# Substitutions in a minibinder against a DUF2993 protein

The target was a bacterial DUF2993 domain-containing protein.

Target sequence: MKIELSEEFLNKILPKIIKIQNVSNLRVEILENFINVKGSYLFIPFNFKLELLKISGSKISFLVEGAFSNFLPNINQKGIKFENKILEIDISQYIQDIEVRNMIIENGKVIIEL

Starting binder: DERKIEKIKNVFEKFLDEKEEKEEEEEEEEDEEEEEIRKKIKKLYENLQDFLSKILEKFKGGGGGAFLLAPILSVPFPFKIFIAVAASL

A model of the two together, with the target as the first chain:
Amino acid sequence: MKIELSEEFLNKILPKIIKIQNVSNLRVEILENFINVKGSYLFIPFNFKLELLKISGSKISFLVEGAFSNFLPNINQKGIKFENKILEIDISQYIQDIEVRNMIIENGKVIIEL
Amino acid sequence: DERKIEKIKNVFEKFLDEKEEKEEEEEEEEDEEEEEIRKKIKKLYENLQDFLSKILEKFKGGGGGAFLLAPILSVPFPFKIFIAVAASL
């Protein structure tokens, strides 16, 4: 099964997911093997780069770079771990025996193969 | 298949629009599959929003960049939701 998510679709939905947290101009730019996340939190502009590092079973890992990335707190709960600039998401919290076979980030889209 | 993914996209977009407006009373005509998809999306969305709220509350008084976690964490939300919903159907 292939899940294809375009940059256009993500930019349509992402601002709606976090609208209640005072983020404005939230948008993504999908490039070769990384995603730029841009916007403003109230009066503070941000630009983070999420570079795909690896896929292991039900887990997908990204390297997070950007201004203030060294000041982000560590978290590890509910299948989301952030530590040492590495963001790891684990889908097995919601689906038993799930395997992510591949993830392709390029040309304004993300393709997830299950 | 592609039609299943497109249906999930449409239901997710409608769900988010509904949350934004809160006044949409007319239930847009959904078949049983679309309703099942919407229920799964709602459950996952609520769990993720609760998670975000707890993270922001935990670090709200600390200052610095803790509130910037929400934009970063919001990017994997579509991935988790779509993978979980698609795999469960």

Every structure and outcome here was predicted by computation, and none was measured.

## 1. A87I

We begin in the binder's third helix, where Ala87 touched target Ile95. With isoleucine there, the design ranked far lower than the parent sequence, meaning the best so far. No reliable pose emerged, perhaps because a branched side chain needed more room.

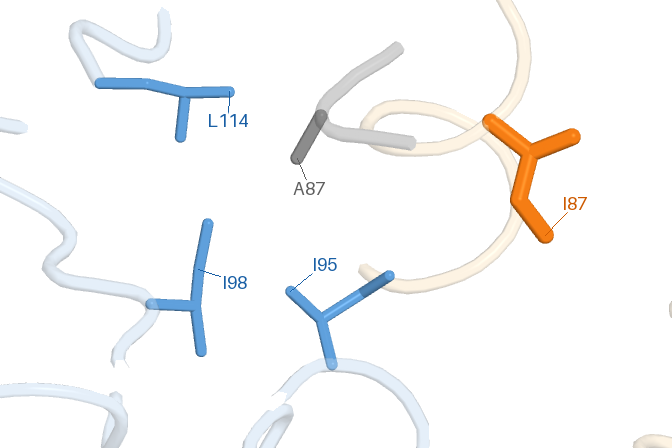
A87I overlaid on the parent pose near target Ile95, Ile98 and Leu114, with the old side chain gray, the new one orange and target residues blue. Dashes in these pictures mark polar contacts in a single prediction; the text counts only contacts that most of the models share.

## 2. L56F + L69S + L73F + A84M

Leu56 had no steady contact. Leu69 touched target Leu72, Pro73 and Phe82, Leu73 met target Ile75, and Ala84 met target Tyr94. This design ranked far lower and could not be placed confidently. Lost hydrophobic contact and added bulk were both plausible causes.

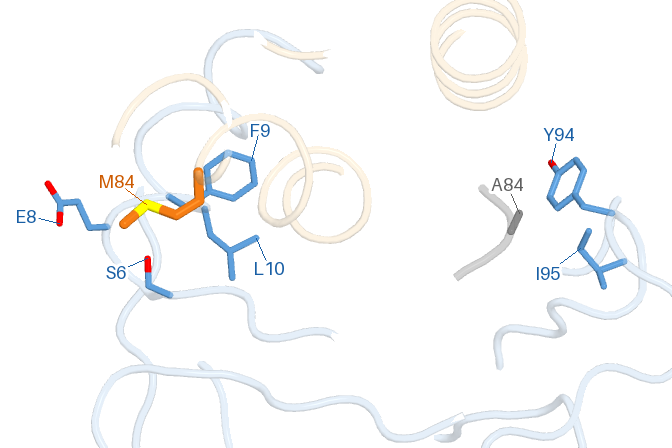
A84M overlaid on the parent pose near target Tyr94 and Ile95.

## 3. F51I

In the second helix, Phe51 rested against target Gln77, Lys78 and Ile80. The ranking hardly moved, and the parent sequence stayed. Isoleucine kept only Lys78, which suggested that the ring was dispensable.

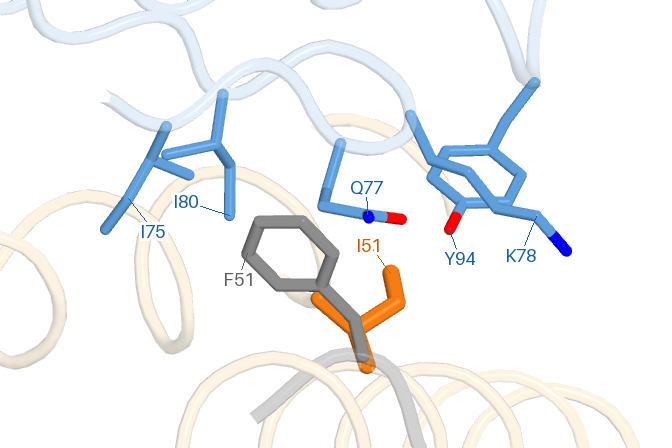
F51I beside target Gln77, Lys78 and Ile80.

## 4. K9I + I55S

Lys9, in the first helix, touched target Phe9 and hydrogen-bonded to the backbone of target Glu4. Ile55 lay against target Ile75. The pair ranked far lower. Ile9 kept Phe9 but lost the hydrogen bond, while Ser55 traded its hydrophobic contact for a hydrogen bond to target Gln77. Either loss could have mattered.

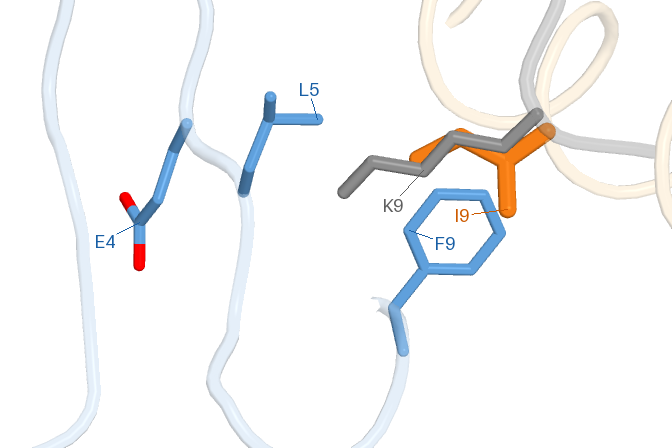
K9I beside target Glu4, Leu5 and Phe9.

## 5. F51R + F59Y

Phe51 touched target Gln77, Lys78 and Ile80, and Phe59 covered target Pro73 and Ile75. The result ranked far lower, with no dependable pose. Arginine near target Lys78 may have brought charge repulsion, though the tyrosine could also have contributed.

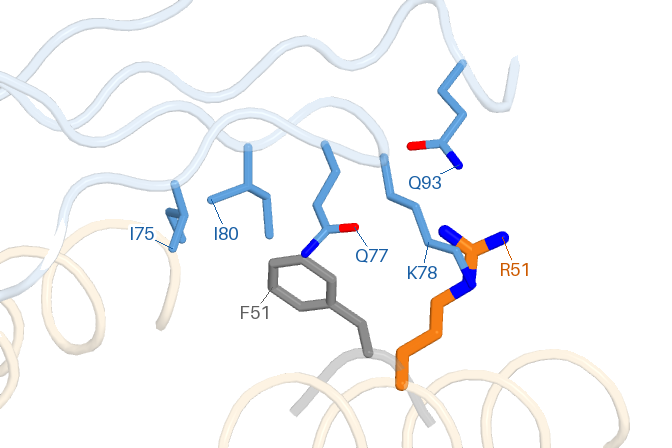
F51R overlaid on the parent pose near target Gln77, Lys78 and Ile80.

## 6. F79Y

Phe79, in the third helix, sat among target Leu5, Ile35, Phe62, Met103, Val110 and Ile112. With one added hydroxyl, the design ranked far lower and its placement became uncertain. This hydrophobic pocket probably offered the hydroxyl neither space nor a hydrogen-bond partner.

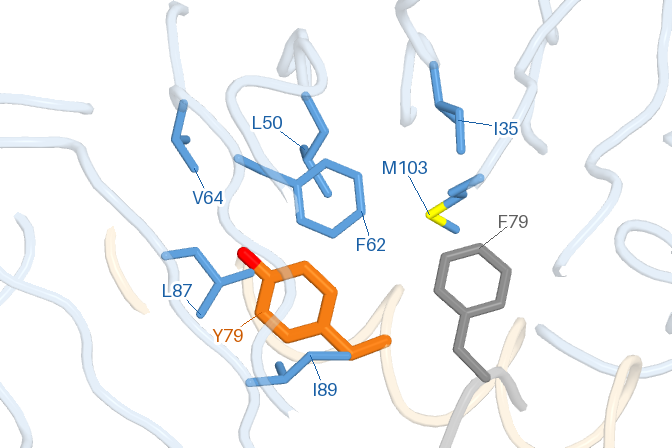
F79Y overlaid on the parent pose near target Ile35, Phe62 and Met103.

## 7. F12V + L68F

Phe12 touched target Ile13 and Ile17, while Leu68 nestled among target Phe46, Phe48 and Phe68. Together the substitutions ranked far lower, leaving no trustworthy pose. Valine may have left a gap, or the new ring may have crowded the aromatic cluster.

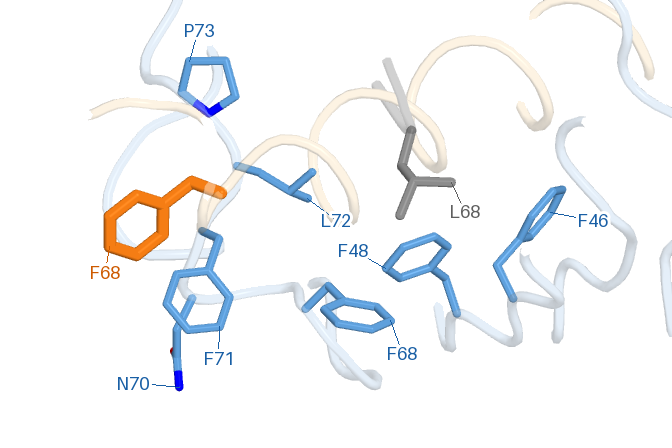
L68F overlaid on the parent pose near target Phe46, Phe48 and Phe68.

## 8. I55F + F79K

Ile55 met target Ile75, and Phe79 filled the hydrophobic pocket around target Phe62. This design ranked far lower, without a credible pose. Burying lysine's charge was the likelier problem, although it was not tested alone.

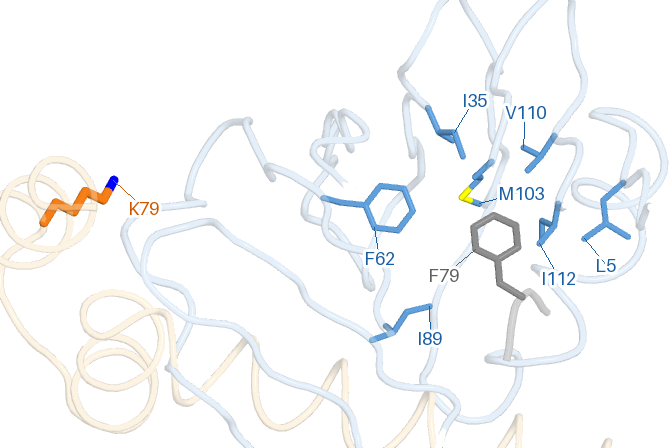
F79K overlaid on the parent pose near target Ile35, Phe62 and Ile112.

## 9. F51I + F67P + I72V + F82M

Phe51 lay by target Lys78, and Phe67 by target Tyr41. Ile72 touched target Phe48 and Val64, while Phe82 touched target Ile3, Leu5 and Phe9. The combination ranked far lower and yielded no reliable complex. Since F51I alone had been tolerated, suspicion fell on the others: proline can distort a helix, and valine and methionine might have packed less fully.

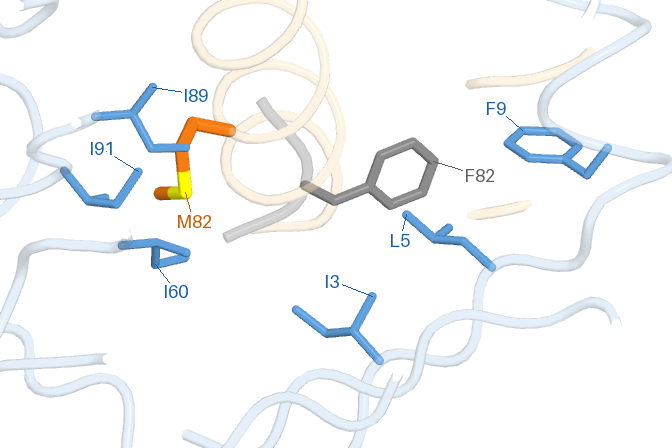
F82M overlaid on the parent pose near target Ile3, Leu5 and Phe9.

## 10. K80V

Lys80, in the third helix, touched target Ile89, Ile91 and Tyr94 and hydrogen-bonded to the backbone of target Lys78. The valine design ranked higher and became the parent sequence. Val80 kept only Tyr94, though elsewhere binder Tyr45 reached target Ile17 and binder Leu48 reached Tyr94. Removing a charge from hydrophobic surroundings may have outweighed the lost contacts.

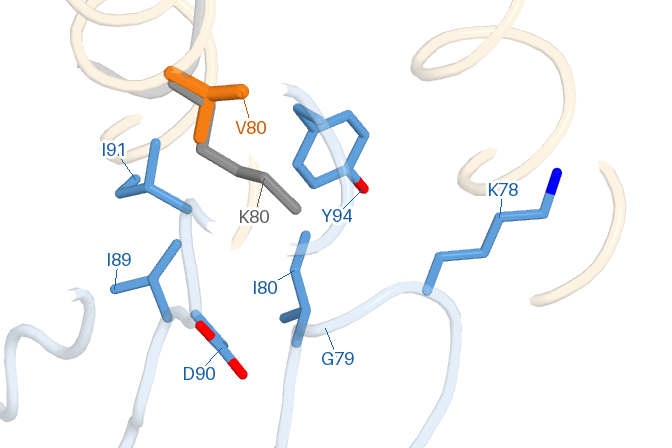
K80V beside target Lys78, Ile89, Ile91 and Tyr94.

## 11. K9L + E13D + F59W + P71K

Lys9 bonded to the target's Glu4 backbone, and Glu13 formed a salt bridge with target Lys12. Phe59 covered target Pro73 and Ile75, and Pro71 touched target Ile20 and Phe46. This set ranked far lower.

Asp13 bridged to both target Lys12 and Lys16, but Leu9 lost the hydrogen bond and Trp59 lost Ile75. Lys71 bonded to the target's Ile18 backbone and lay among target Ile20, Val23 and Leu26, possibly a costly place for a charge.

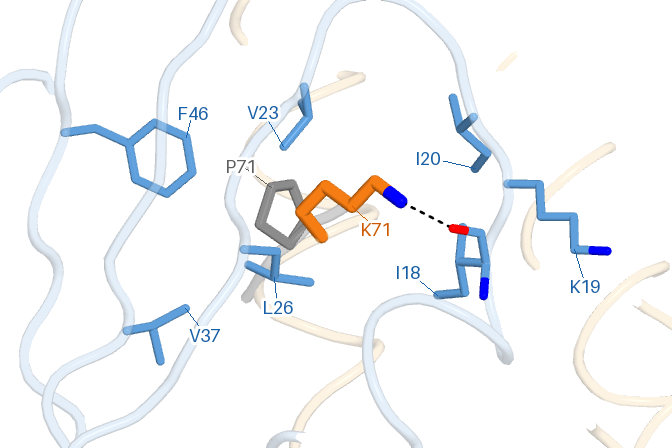
P71K beside target Ile18, Ile20, Val23 and Leu26.

## 12. E13V + F59N + L73V + P76V

Glu13 paired with target Lys12, and Phe59 touched target Pro73 and Ile75. Leu73 also met Ile75, and Pro76 met target Ile89. The design ranked higher, so all four substitutions were carried forward.

Val13 gave up the salt bridge but lay against target Phe9 and Lys12. Asn59 kept only Pro73, Val73 shifted to target Ile80, and Val76 retained Ile89. Hydrophobic contact at 13 or a more regular helix without Pro76 might have helped, but neither was isolated.

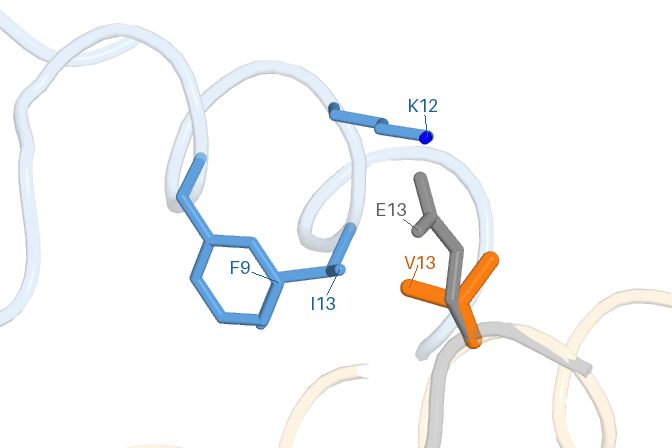
E13V beside target Phe9, Lys12 and Ile13.

## 13. F82Y + A86V

Phe82 touched target Ile3, Leu5 and Phe9, and Ala86 touched Ile3 too. These substitutions ranked far lower. Tyr82 lost Phe9, Val86 added target Met1, and binder Phe79 lost target Ile35. The extra bulk may have disturbed the helix's seating.

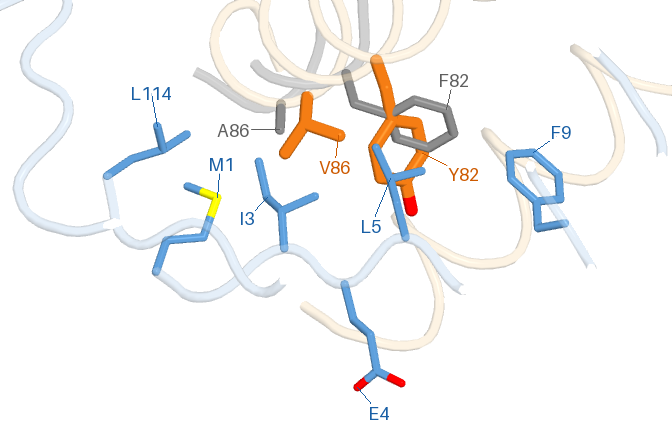
F82Y and A86V beside target Met1, Ile3, Leu5 and Phe9.

## 14. G65F + P71I

Early in the third helix, Gly65 only grazed target Phe71, Leu72 and Pro73. Pro71 touched target Ile20, Leu26 and Phe46. This pair ranked higher and entered the parent sequence. Phe65 settled against target Phe68 and Phe71, while Ile71 kept proline's partners and added target Val23. Both plausibly covered more hydrophobic surface, and replacing glycine and proline may have steadied the helix.

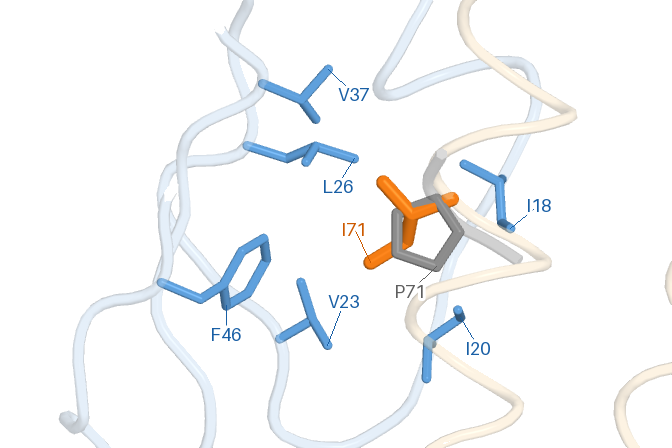
P71I beside target Ile20, Val23, Leu26 and Phe46.

## 15. F77H

Phe77 lay against target Ile80 and Tyr94. With histidine, the design ranked lower. His77 held no steady contact, suggesting that a smaller, more polar ring suited this patch poorly.

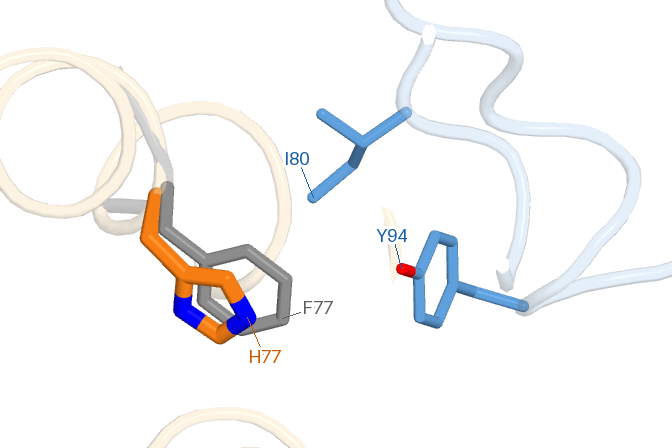
F77H beside target Ile80 and Tyr94.

## 16. L44F

Leu44, in the second helix, touched target Tyr94. The larger residue ranked lower. Phe44 still met Tyr94, and elsewhere contacts came and went, including the loss of binder Glu20's salt bridge to target Lys19. These shifts gave no clear explanation.

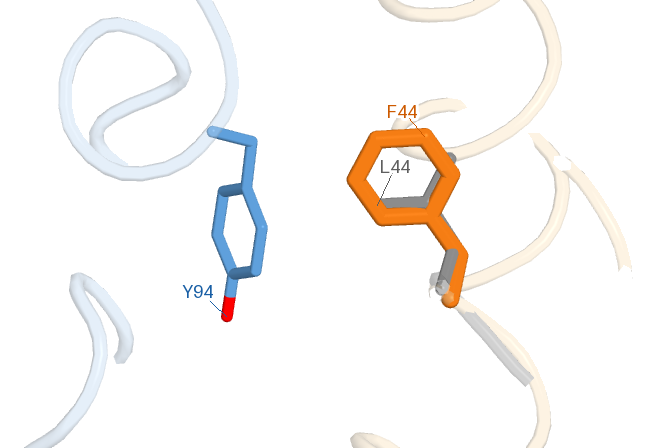
L44F beside target Tyr94.

## 17. P78I

Pro78, in the third helix, touched target Ile13. The design ranked about level with the parent sequence, which was retained. Ile78 also reached target Leu10 and Ile17, so broader contact did not guarantee a higher rank.

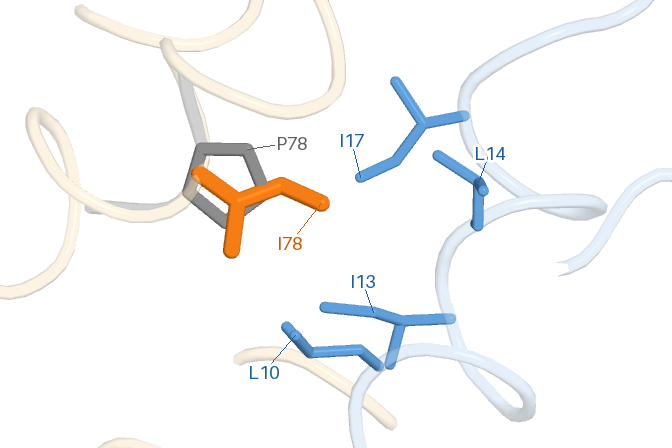
P78I beside target Leu10, Ile13 and Ile17.

## 18. K9Y + L16Y + Q49N + F79A

Lys9 and Gln49 hydrogen-bonded to the target backbone at Glu4 and Ile17, respectively. Leu16 touched target Ile13, Lys16 and Ile17, and Phe79 occupied its pocket. The design ranked far lower. Tyr16 kept leucine's partners, but both hydrogen bonds vanished and Ala79 merely brushed target Leu5. The emptied pocket was probably a major cost, though it could not be separated from the rest.

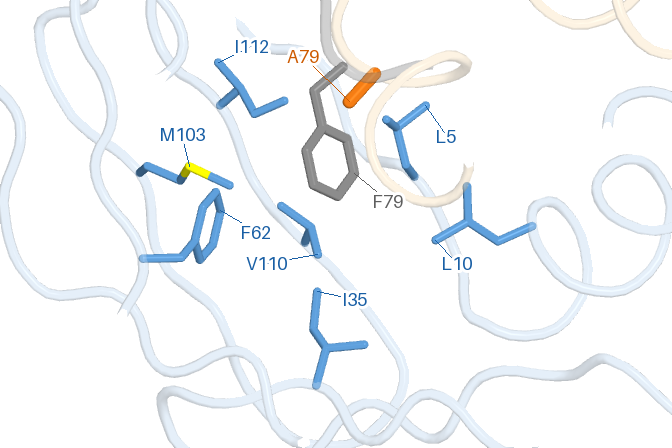
F79A beside target Leu5, Ile35, Phe62 and Ile112.

## 19. F51I + L68M

Phe51 now touched target Ile75, Gln77 and Ile80, and Leu68 touched target Phe46, Phe48, Phe68 and Leu72. The ranking was essentially unchanged, and neither substitution was kept. Ile51 exchanged Ile75 for target Lys78, while Met68 retained the three phenylalanines, presumably flexible enough to stand in for leucine.

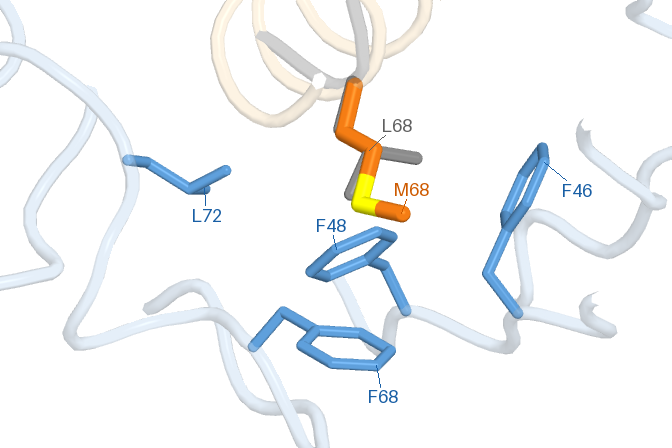
L68M beside target Phe46, Phe48, Phe68 and Leu72.

## What the predictions favored

The best was design 14, carrying E13V + F59N + G65F + P71I + L73V + P76V + K80V. It ranked far higher than the start, with a confidently predicted interface.

Final binder: DERKIEKIKNVFVKFLDEKEEKEEEEEEEEDEEEEEIRKKIKKLYENLQDFLSKILEKNKGGGGFAFLLAIIVSVVFPFVIFIAVAASL

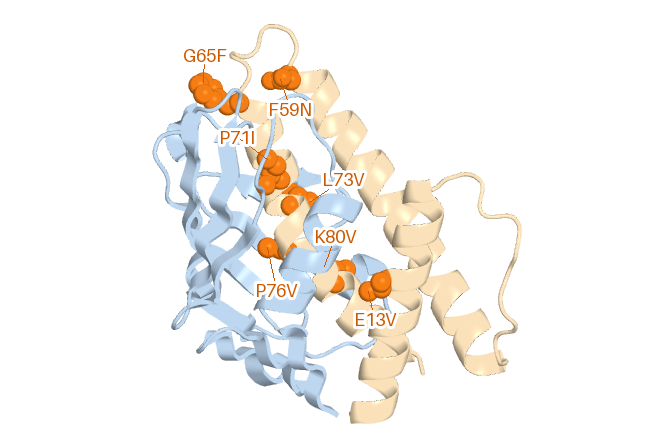
The final complex, with the target pale blue, the binder pale orange and side chains that differ from the start as orange spheres.

The predictions favored a hydrophobic third helix against the target's nonpolar surface. Binder Phe79 filled the main pocket, Phe82 and Ile83 packed nearby, and Phe77 covered target Ile80 and Tyr94. Valine suited binder position 80 better than lysine. Phe65, Ile71 and valines at 13, 73 and 76 arrived in groups, so their individual value remained uncertain. Binder position 51 accepted phenylalanine or isoleucine, 68 leucine or methionine, and 78 proline or isoleucine.

At the edges, the best design kept backbone hydrogen bonds from Lys9 and Gln49, and salt bridges from Asp17 and Glu20 to the target's Lys16 and Lys19. Single substitutions argued against a hydroxyl at binder position 79, histidine at 77, and extra bulk at 44 or 87. Combined ones also cautioned against replacing Lys9 or Phe82, emptying the Phe79 pocket, and placing charges among the target's hydrophobic side chains.